Scientist: A tyrosine on a helix of our target, a gammaproteobacterial addiction module protein, meets both chains of this antibody Fv.

The target is: MSAQTLRQQVHHIADELPPEATWDDVLYQVELHASIERGLAQVRAGNTIPAEDVRAQLQAELKATQ

The starting design is: VH: QVQLQESGPGLVKPSQTLSLTCSFSGFSLSSSSVAVGWIRQPSGKGLEWLAHIRSSGTAYYNPSLKSRLTISKDTSKNQVSLKITSVTAADTAVYFCARVNRRIGALDSWGQGTLVTVSS VL: DIQMTQSTSSLSASVGDRVTITCRASQSFSHTLNWYQQKPGKAVKLLIYWAAVLHSGVPSRFSGSGSGTDYTLTISSLQQEDFATYFCQQFSIFQQTFGQGTKLEIK

A model of the two together, with the target as the first chain:
């Protein structure tokens, strides 16, 4: 159905925390998640095609600029 | 070139402590972007994560095994060690060390593995 | 805890085939899903991270997709060197969980 909300994702991070977890651990998990979301947004913009098709498209674009 | 190599005792008797060392080159454990971890694989079975340690010395352990595991590092020697207490036959496995790329959340370089057999 | 299930333990295929290996998570998580290749006597290789991003040096015939609970690794045209065991993994600094593996064998 729909993707998890940000609130649900933050709750999941909190639920994983062992007693010895630190604010550094929380910061890291949040930063990793933000990086993944940004990276996947870029991949989704071009990721509906196989990697082979992306390579062929890039090669065609390079030739067009010569 | 990033390389990791495991060393261990080969054979350990039940109830003893298993000690493993990972020696690595091509990177340093002084960077916050990397960590070193341990994974094991019993014969014909899947992979089980054990622990990892990052540059600060902060360690993370598989919750189901945490009471028996101790991971430590020696940054100047480029080594990470793992101890597993009170071993049984269930601890017989190939043990791998691997570099954790903390920027992507993946194990981006692995050692070849070392077999440890727990036998009376 | 998130459990990772690779329902197919062994898969037979021929060189040139399109092969799909599946991985299912017991619950939805962010795209901290990785794929690894294991060959006997060789170091394990990272193939794909974040479900879909090819690791440096991995051939373009490999691709990954999926989100939520369902993930796939696809080899578009199988080569001789691709016969290996493939593992998915969910990554967290607090827990890392691997699928049971799918062995890809010569038909």
């Amino acid at each position: 159905m729909s993707a998890q909300t940000l609130r649900q994702q933050v709750h999941h991070i909190a639920d994983e925390l062992p007693p010895e977890a630190t604010w550094d651990d929380v910061l890291y998990q949040v930063e990793l998640h933000a990086s993944i979301e940004r990276g996947l947004a870029q991949v989704r913009a071009g990721n509906t095609i196989p990697a082979e098709d992306v390579r062929a498209q890039l090669q065609a674009e390079l030739k067009a600029t010569q | 070139q990033v390389q990791l190599q495991e060393s261990g005792p080969g054979l350990v008797k039940p109830s003893q402590t298993l000690s493993l060392t990972c020696s690595f080159s091509g990177f340093s454990l002084s960077s916050s972007s990397v960590a070193v971890g341990w994974i094991r694989q019993p014969s014909g079975k899947g992979l089980e994560w054990l622990a990892h340690i990052r540059s600060s010395g902060t360690a993370y352990y598989n919750p189901s095994l945490k009471s028996r595991l101790t991971i430590s590092k020696d940054t100047s020697k480029n080594q990470v060690s793992l101890k597993i207490t009170s071993v049984t036959a269930a601890d017989t496995a190939v043990y791998f060390c691997a570099r954790v790329n903390r920027r992507i959340g993946a194990l981006d370089s692995w050692g070849q593995g070392t077999l440890v057999t727990v036998s009376s | 805890d998130i459990q990772m299930t690779q329902s197919t333990s062994s898969l037979s295929a021929s060189v040139g085939d399109r092969v799909t290996i599946t991985c299912r998570a017991s619950q939805s998580f962010s795209h901290t899903l990785n794929w690894y290749q294991q060959k006997p006597g060789k170091a394990v290789k990272l193939l794909i991270y974040w479900a879909a991003v090819l690791h440096s040096g991995v051939p373009s015939r490999f691709s990954g997709s999926g989100s939520g609970t369902d993930y796939t690794l696809t080899i578009s045209s199988l080569q001789q060197e691709d016969f290996a065991t493939y593992f998915c993994q969910q990554f967290s600094i607090f827990q890392q969980t691997f699928g049971q593996g799918t062995k890809l064998e010569i038909k």

Colleague: That is Tyr28. Numbering is sequential along each chain, and residues without a chain label are the target's. All structures and outcomes here are computed predictions, unverified by measurement.

Scientist: Take heavy-chain R102L with light-chain S30Y and T32V. The arginine holds Tyr28, the serine grazes Gln9 and His33, and the threonine grazes Leu32 and Ile36. Is predicted binding improved or worsened?

Colleague: Improved, so this becomes the working design. The leucine keeps the packing and backbone hydrogen bond to Tyr28, the tyrosine covers Gln9, His33 and Ile36, and the valine meets Leu32 and Ile36. Fuller CDR-L1 packing may help, though no edit is isolated.

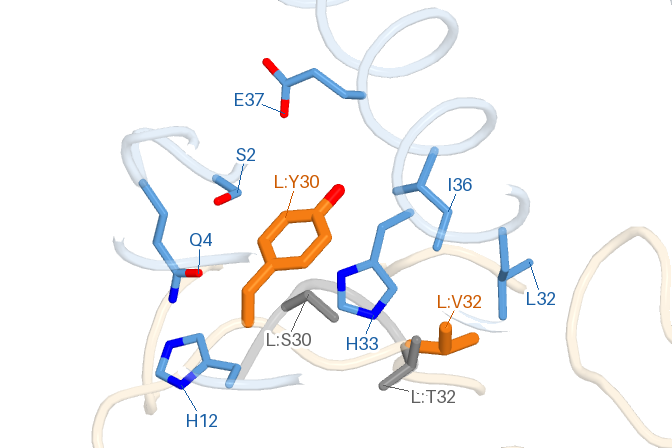
Light-chain S30Y and T32V near Leu32, His33 and Ile36, with old side chains gray, new ones orange and target residues blue. Dashes in these pictures mark polar contacts in a single prediction; a bond that most other predictions lack is treated as absent in the text.

Scientist: Do heavy-chain Y60R and light-chain F29I and V53R leave affinity intact? The tyrosine hydrogen-bonds to Asp25, the phenylalanine's backbone to Gln4, and the valine has no steady partner.

Colleague: Yes, predicted affinity is about the same, so the working design stays. Heavy-chain Arg60 pairs with Asp25 and light-chain Arg53 reaches Gly39 and Val43, but losing the Gln4 bond and a salt bridge to Glu20 may offset that.

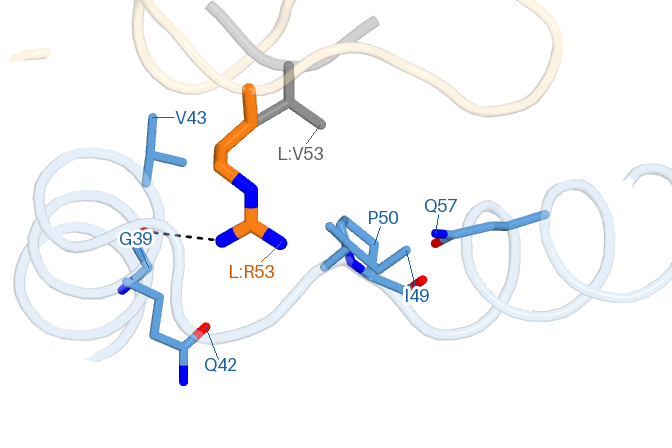
Light-chain V53R near Gly39 and Val43.

Scientist: What is the net effect of heavy-chain D108K, at a CDR-H3 position without steady target contact?

Colleague: Essentially none is predicted, and it is dropped. The lysine also lacks a partner, probably why reversing the charge matters little.

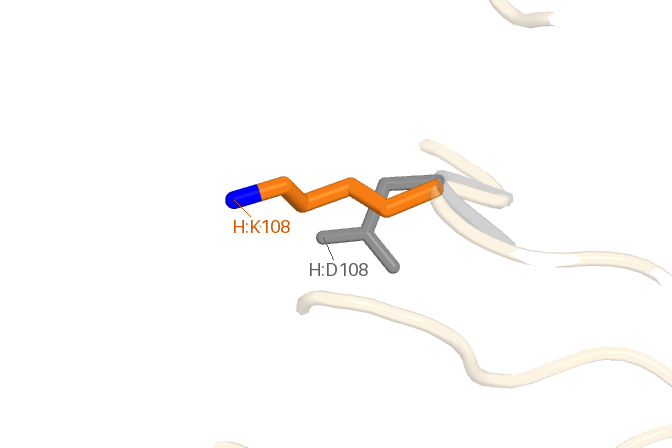
Heavy-chain D108K, with no target residue close enough to draw.

Scientist: Predict the consequence of light-chain F29I alone, replacing the CDR-L1 phenylalanine whose backbone bonds to Gln4.

Colleague: Much stronger predicted engagement, and it is kept. The contacts don't explain this: the pose shifts and the isoleucine touches nothing steadily. Its earlier companion edits apparently masked the benefit.

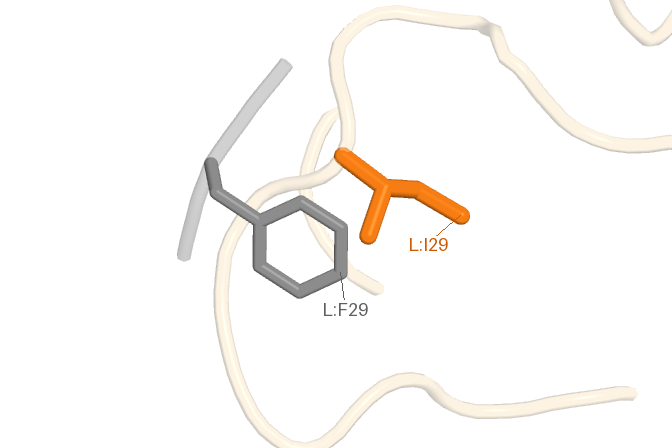
Light-chain F29I, with no target residue close enough to draw.

Scientist: What does light-chain S56T do to affinity? That CDR-L2 serine has no lasting contact.

Colleague: It leaves predicted affinity alone and is not kept. The threonine only brushes Arg55, probably too lightly to matter.

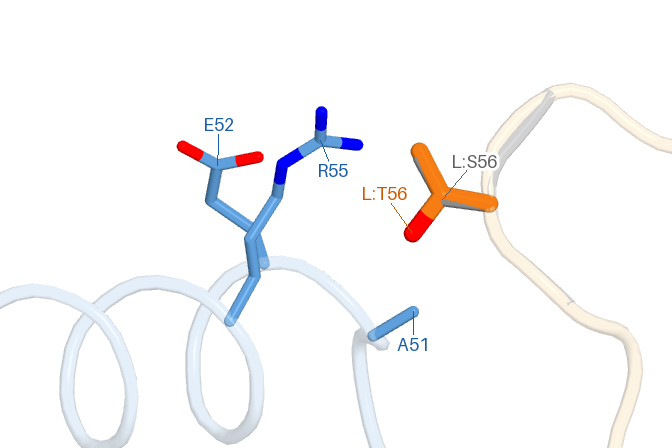
Light-chain S56T near Glu52 and Arg55.

Scientist: Is heavy-chain L102Y with light-chain H31F and L54W an improvement or a regression? The old residues respectively hold Tyr28, rest on Leu40 and graze Arg55.

Colleague: A large predicted regression. The tyrosine retains Tyr28, but the phenylalanine sits against Glu16, Gln29 and His33, and the tryptophan finds no partner. Light-chain Tyr30 loses Gln9 and His33, suggesting that CDR-L1 is displaced.

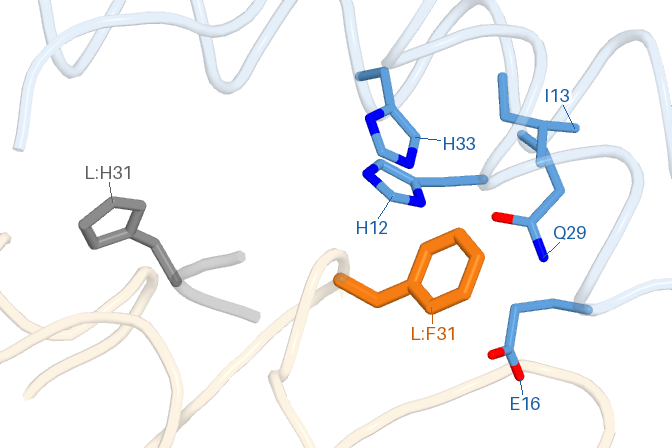
Light-chain H31F near Glu16, Gln29 and His33.

Scientist: Does heavy-chain G105I leave affinity intact? This CDR-H3 glycine just skims Tyr28 and Leu32.

Colleague: No, predicted affinity drops sharply, and no reliable pose emerges. Perhaps a branched side chain cannot fit, or the loop needs glycine's backbone freedom.

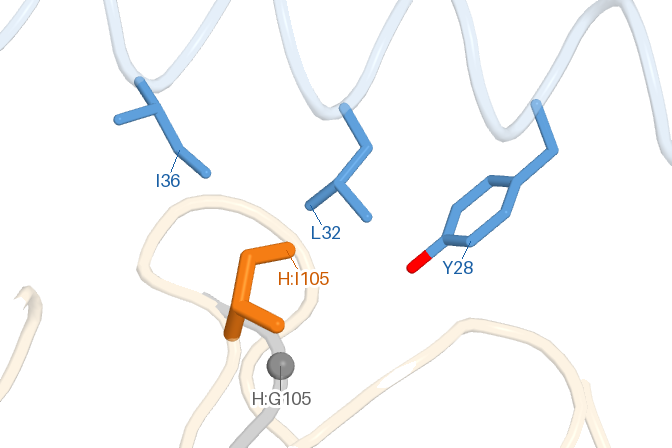
Heavy-chain G105I near Tyr28, Leu32 and Ile36.

Scientist: What is the net effect of heavy-chain R103D with light-chain H31N and V53F? The arginine lies against Thr65, the histidine against Leu40, and the valine brushes Leu40 and Val43.

Colleague: No clear predicted effect, so the working design stands. The aspartate only grazes Leu32, the asparagine keeps Leu40, and the phenylalanine covers Gly39 and Val43. Gains and losses may cancel.

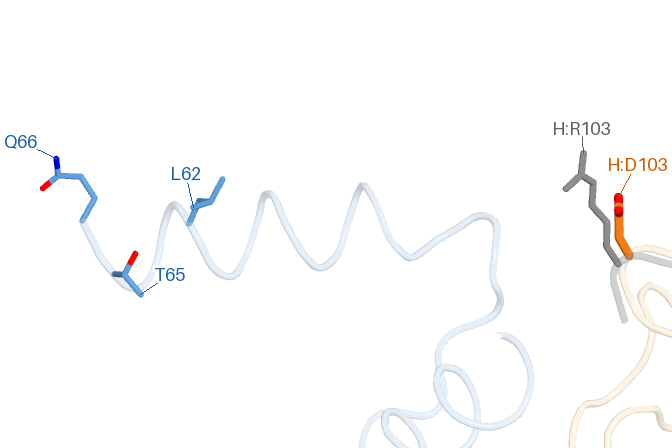
Heavy-chain R103D near Leu62, Thr65 and Gln66.

Scientist: Predict the consequence of heavy-chain R103D and light-chain H31N with light-chain V32T instead. That valine rests on Ile36.

Colleague: Stronger engagement is expected, and all three edits are kept. The aspartate now meets Ala56, while the asparagine and restored threonine retain Leu40 and Ile36. The previous variant suggests that the choice of third edit matters, but the contacts hardly show why.

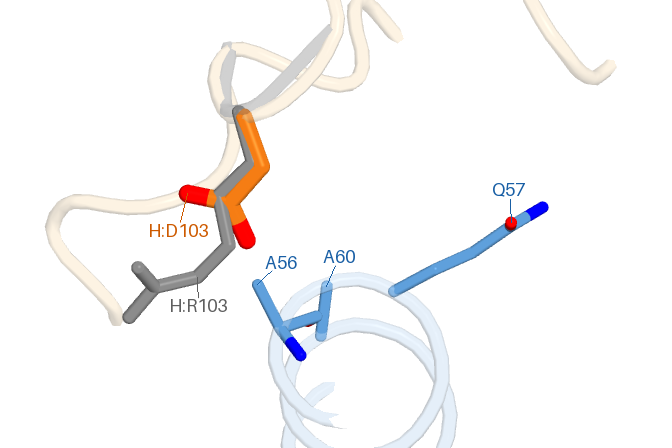
Heavy-chain R103D near Ala56, Gln57 and Ala60.

Scientist: What do heavy-chain L102I and G105A with light-chain T32L do to affinity? The leucine holds Tyr28, the glycine skims Tyr28 and Leu32, and the threonine meets Ile36.

Colleague: They reduce predicted affinity. The isoleucine keeps Tyr28 and both other new side chains press on Leu32, but light-chain Phe91 loses Tyr28, and contacts with Asp53 and Ala56 go. Extra bulk around Leu32 may unseat the antibody.

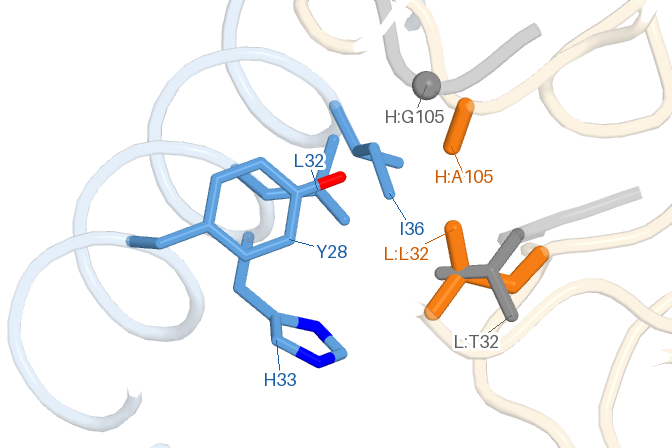
Light-chain T32L and heavy-chain G105A near Tyr28, Leu32 and Ile36.

Scientist: Consider heavy-chain Y60R and N101D with light-chain T32N. The tyrosine bonds to and leans on Asp25, the asparagine grazes Gln57, and the threonine meets Ile36. Improvement or regression?

Colleague: A predicted regression. The arginine forms a salt bridge with Asp25, the aspartate has no partner, and the new asparagine keeps Ile36. Packing lost at His33, Asp53 and Ala56 may outweigh the charge pairing.

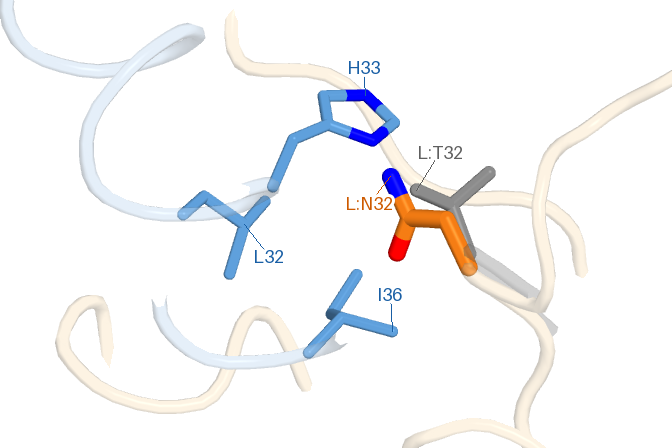
Light-chain T32N near Leu32, His33 and Ile36.

Scientist: Does affinity survive heavy-chain R99G and D103I with light-chain W50D? The arginine brushes Ala60 and Glu61, the aspartate meets Ala56, and the tryptophan spans Ser35, Ile36, Gly39 and Asp53.

Colleague: No, predicted affinity drops. The glycine makes no steady contact, the isoleucine grazes Leu32, and light-chain Asp50 retains only Ile36. A broad ring can lie flat where Gly39 leaves the helix open, so its loss plausibly contributes.

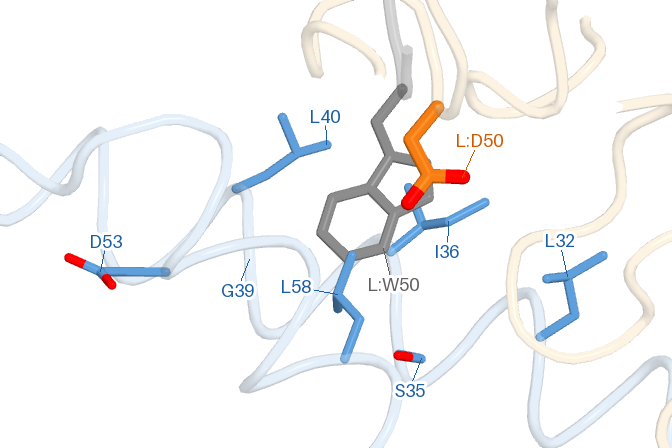
Light-chain W50D near Ser35, Ile36, Gly39 and Asp53.

Scientist: What is the net effect of heavy-chain F27L and D103W with light-chain F91L? The first phenylalanine holds Ala64, partly through a backbone hydrogen bond, the aspartate meets Ala56, and the second phenylalanine contacts Tyr28 and Leu32.

Colleague: A net loss in predicted binding. The tryptophan reaches Glu52 and Arg55, but heavy-chain Leu27 releases Ala64 and light-chain Leu91 merely brushes Leu32. The leucines may be too small to replace those rings.

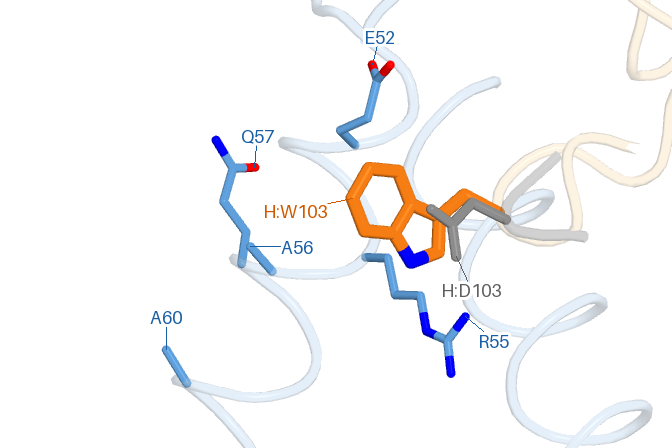
Heavy-chain D103W near Glu52, Arg55 and Ala56.

Scientist: Predict the consequence of heavy-chain Y60R with light-chain Y30S and S92N. The first tyrosine holds Asp25, the second covers Gln8, Gln9, His12 and His33, and the serine hydrogen-bonds to Glu16.

Colleague: Far weaker engagement is expected. The arginine pairs with Asp25 and the asparagine keeps Glu16, but light-chain Ser30 makes only glancing contacts. Losing the ring's broad coverage probably hurts, although this variant does not isolate it.

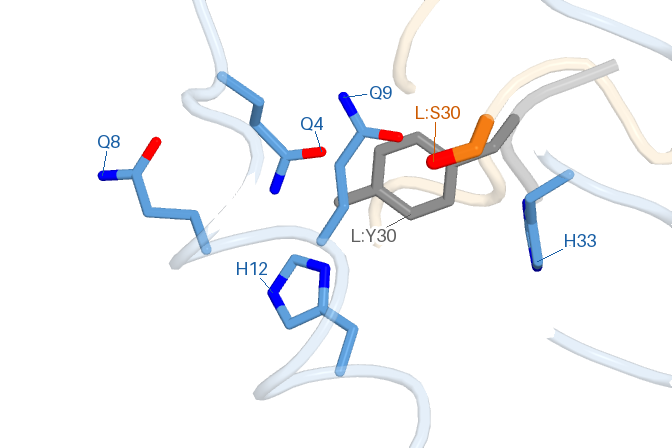
Light-chain Y30S near Gln8, Gln9, His12 and His33.

Scientist: What does heavy-chain G26L do to affinity? That CDR-H1 glycine skims Glu61, Ala64 and Thr65.

Colleague: It leaves predicted affinity about level and is not kept. The leucine only grazes Leu62. Contacts with Asp53 and Ala56 vanish here too, so their loss alone probably doesn't explain the earlier regressions.

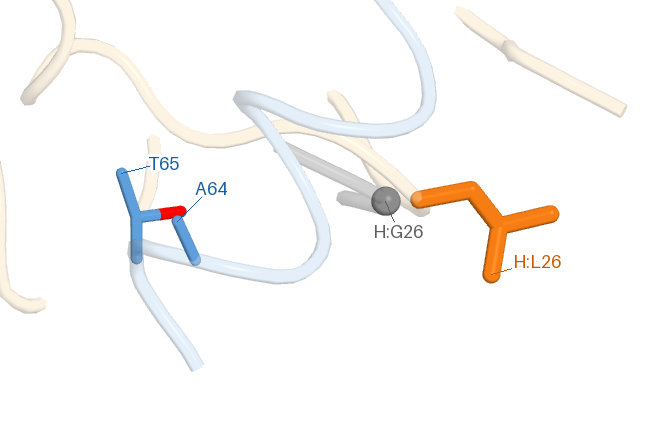
Heavy-chain G26L near Ala64 and Thr65.

Scientist: Which design is best overall?

Colleague: The one with heavy-chain R102L and R103D and light-chain F29I, S30Y and H31N. Its interface is confidently modelled, and it is predicted to bind far better than the start.

Its sequence is: VH: QVQLQESGPGLVKPSQTLSLTCSFSGFSLSSSSVAVGWIRQPSGKGLEWLAHIRSSGTAYYNPSLKSRLTISKDTSKNQVSLKITSVTAADTAVYFCARVNLDIGALDSWGQGTLVTVSS VL: DIQMTQSTSSLSASVGDRVTITCRASQSIYNTLNWYQQKPGKAVKLLIYWAAVLHSGVPSRFSGSGSGTDYTLTISSLQQEDFATYFCQQFSIFQQTFGQGTKLEIK

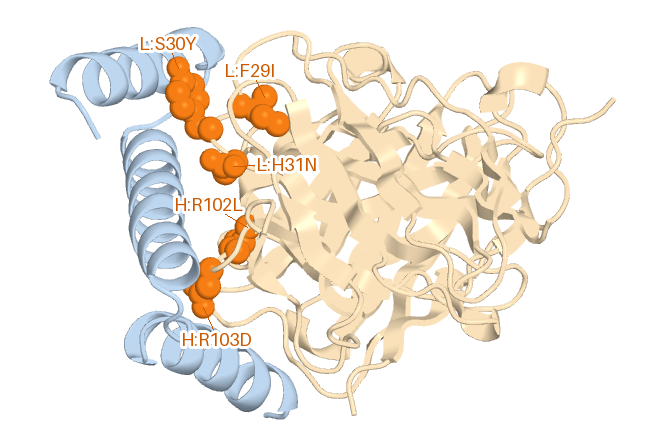
The final complex, with the target pale blue, the binder pale orange and side chains differing from the start as orange spheres.

Scientist: So what does this target want from a binder?

Colleague: The predictions favor broad aromatic coverage: light-chain Tyr30 by His12 and His33, light-chain Trp50 over Ile36 and Gly39, light-chain Phe91 against Tyr28 and Leu32, light-chain Phe94 on the Leu17 loop, and heavy-chain Phe27 at Ala64. Aliphatic heavy-chain Leu102 and light-chain Ile93 also contact Tyr28. Polar anchors join heavy-chain Tyr60 to Asp25, heavy-chain Lys66 to Glu20 and light-chain Ser92 to Glu16.

They also favor isoleucine over phenylalanine at light-chain 29, compact polar residues at light-chain 31 and 32, and glycine at heavy-chain 105. They argue against crowding Leu32, shrinking the contacting rings or counting on extra salt bridges to Asp25, though most of that evidence comes from combined edits.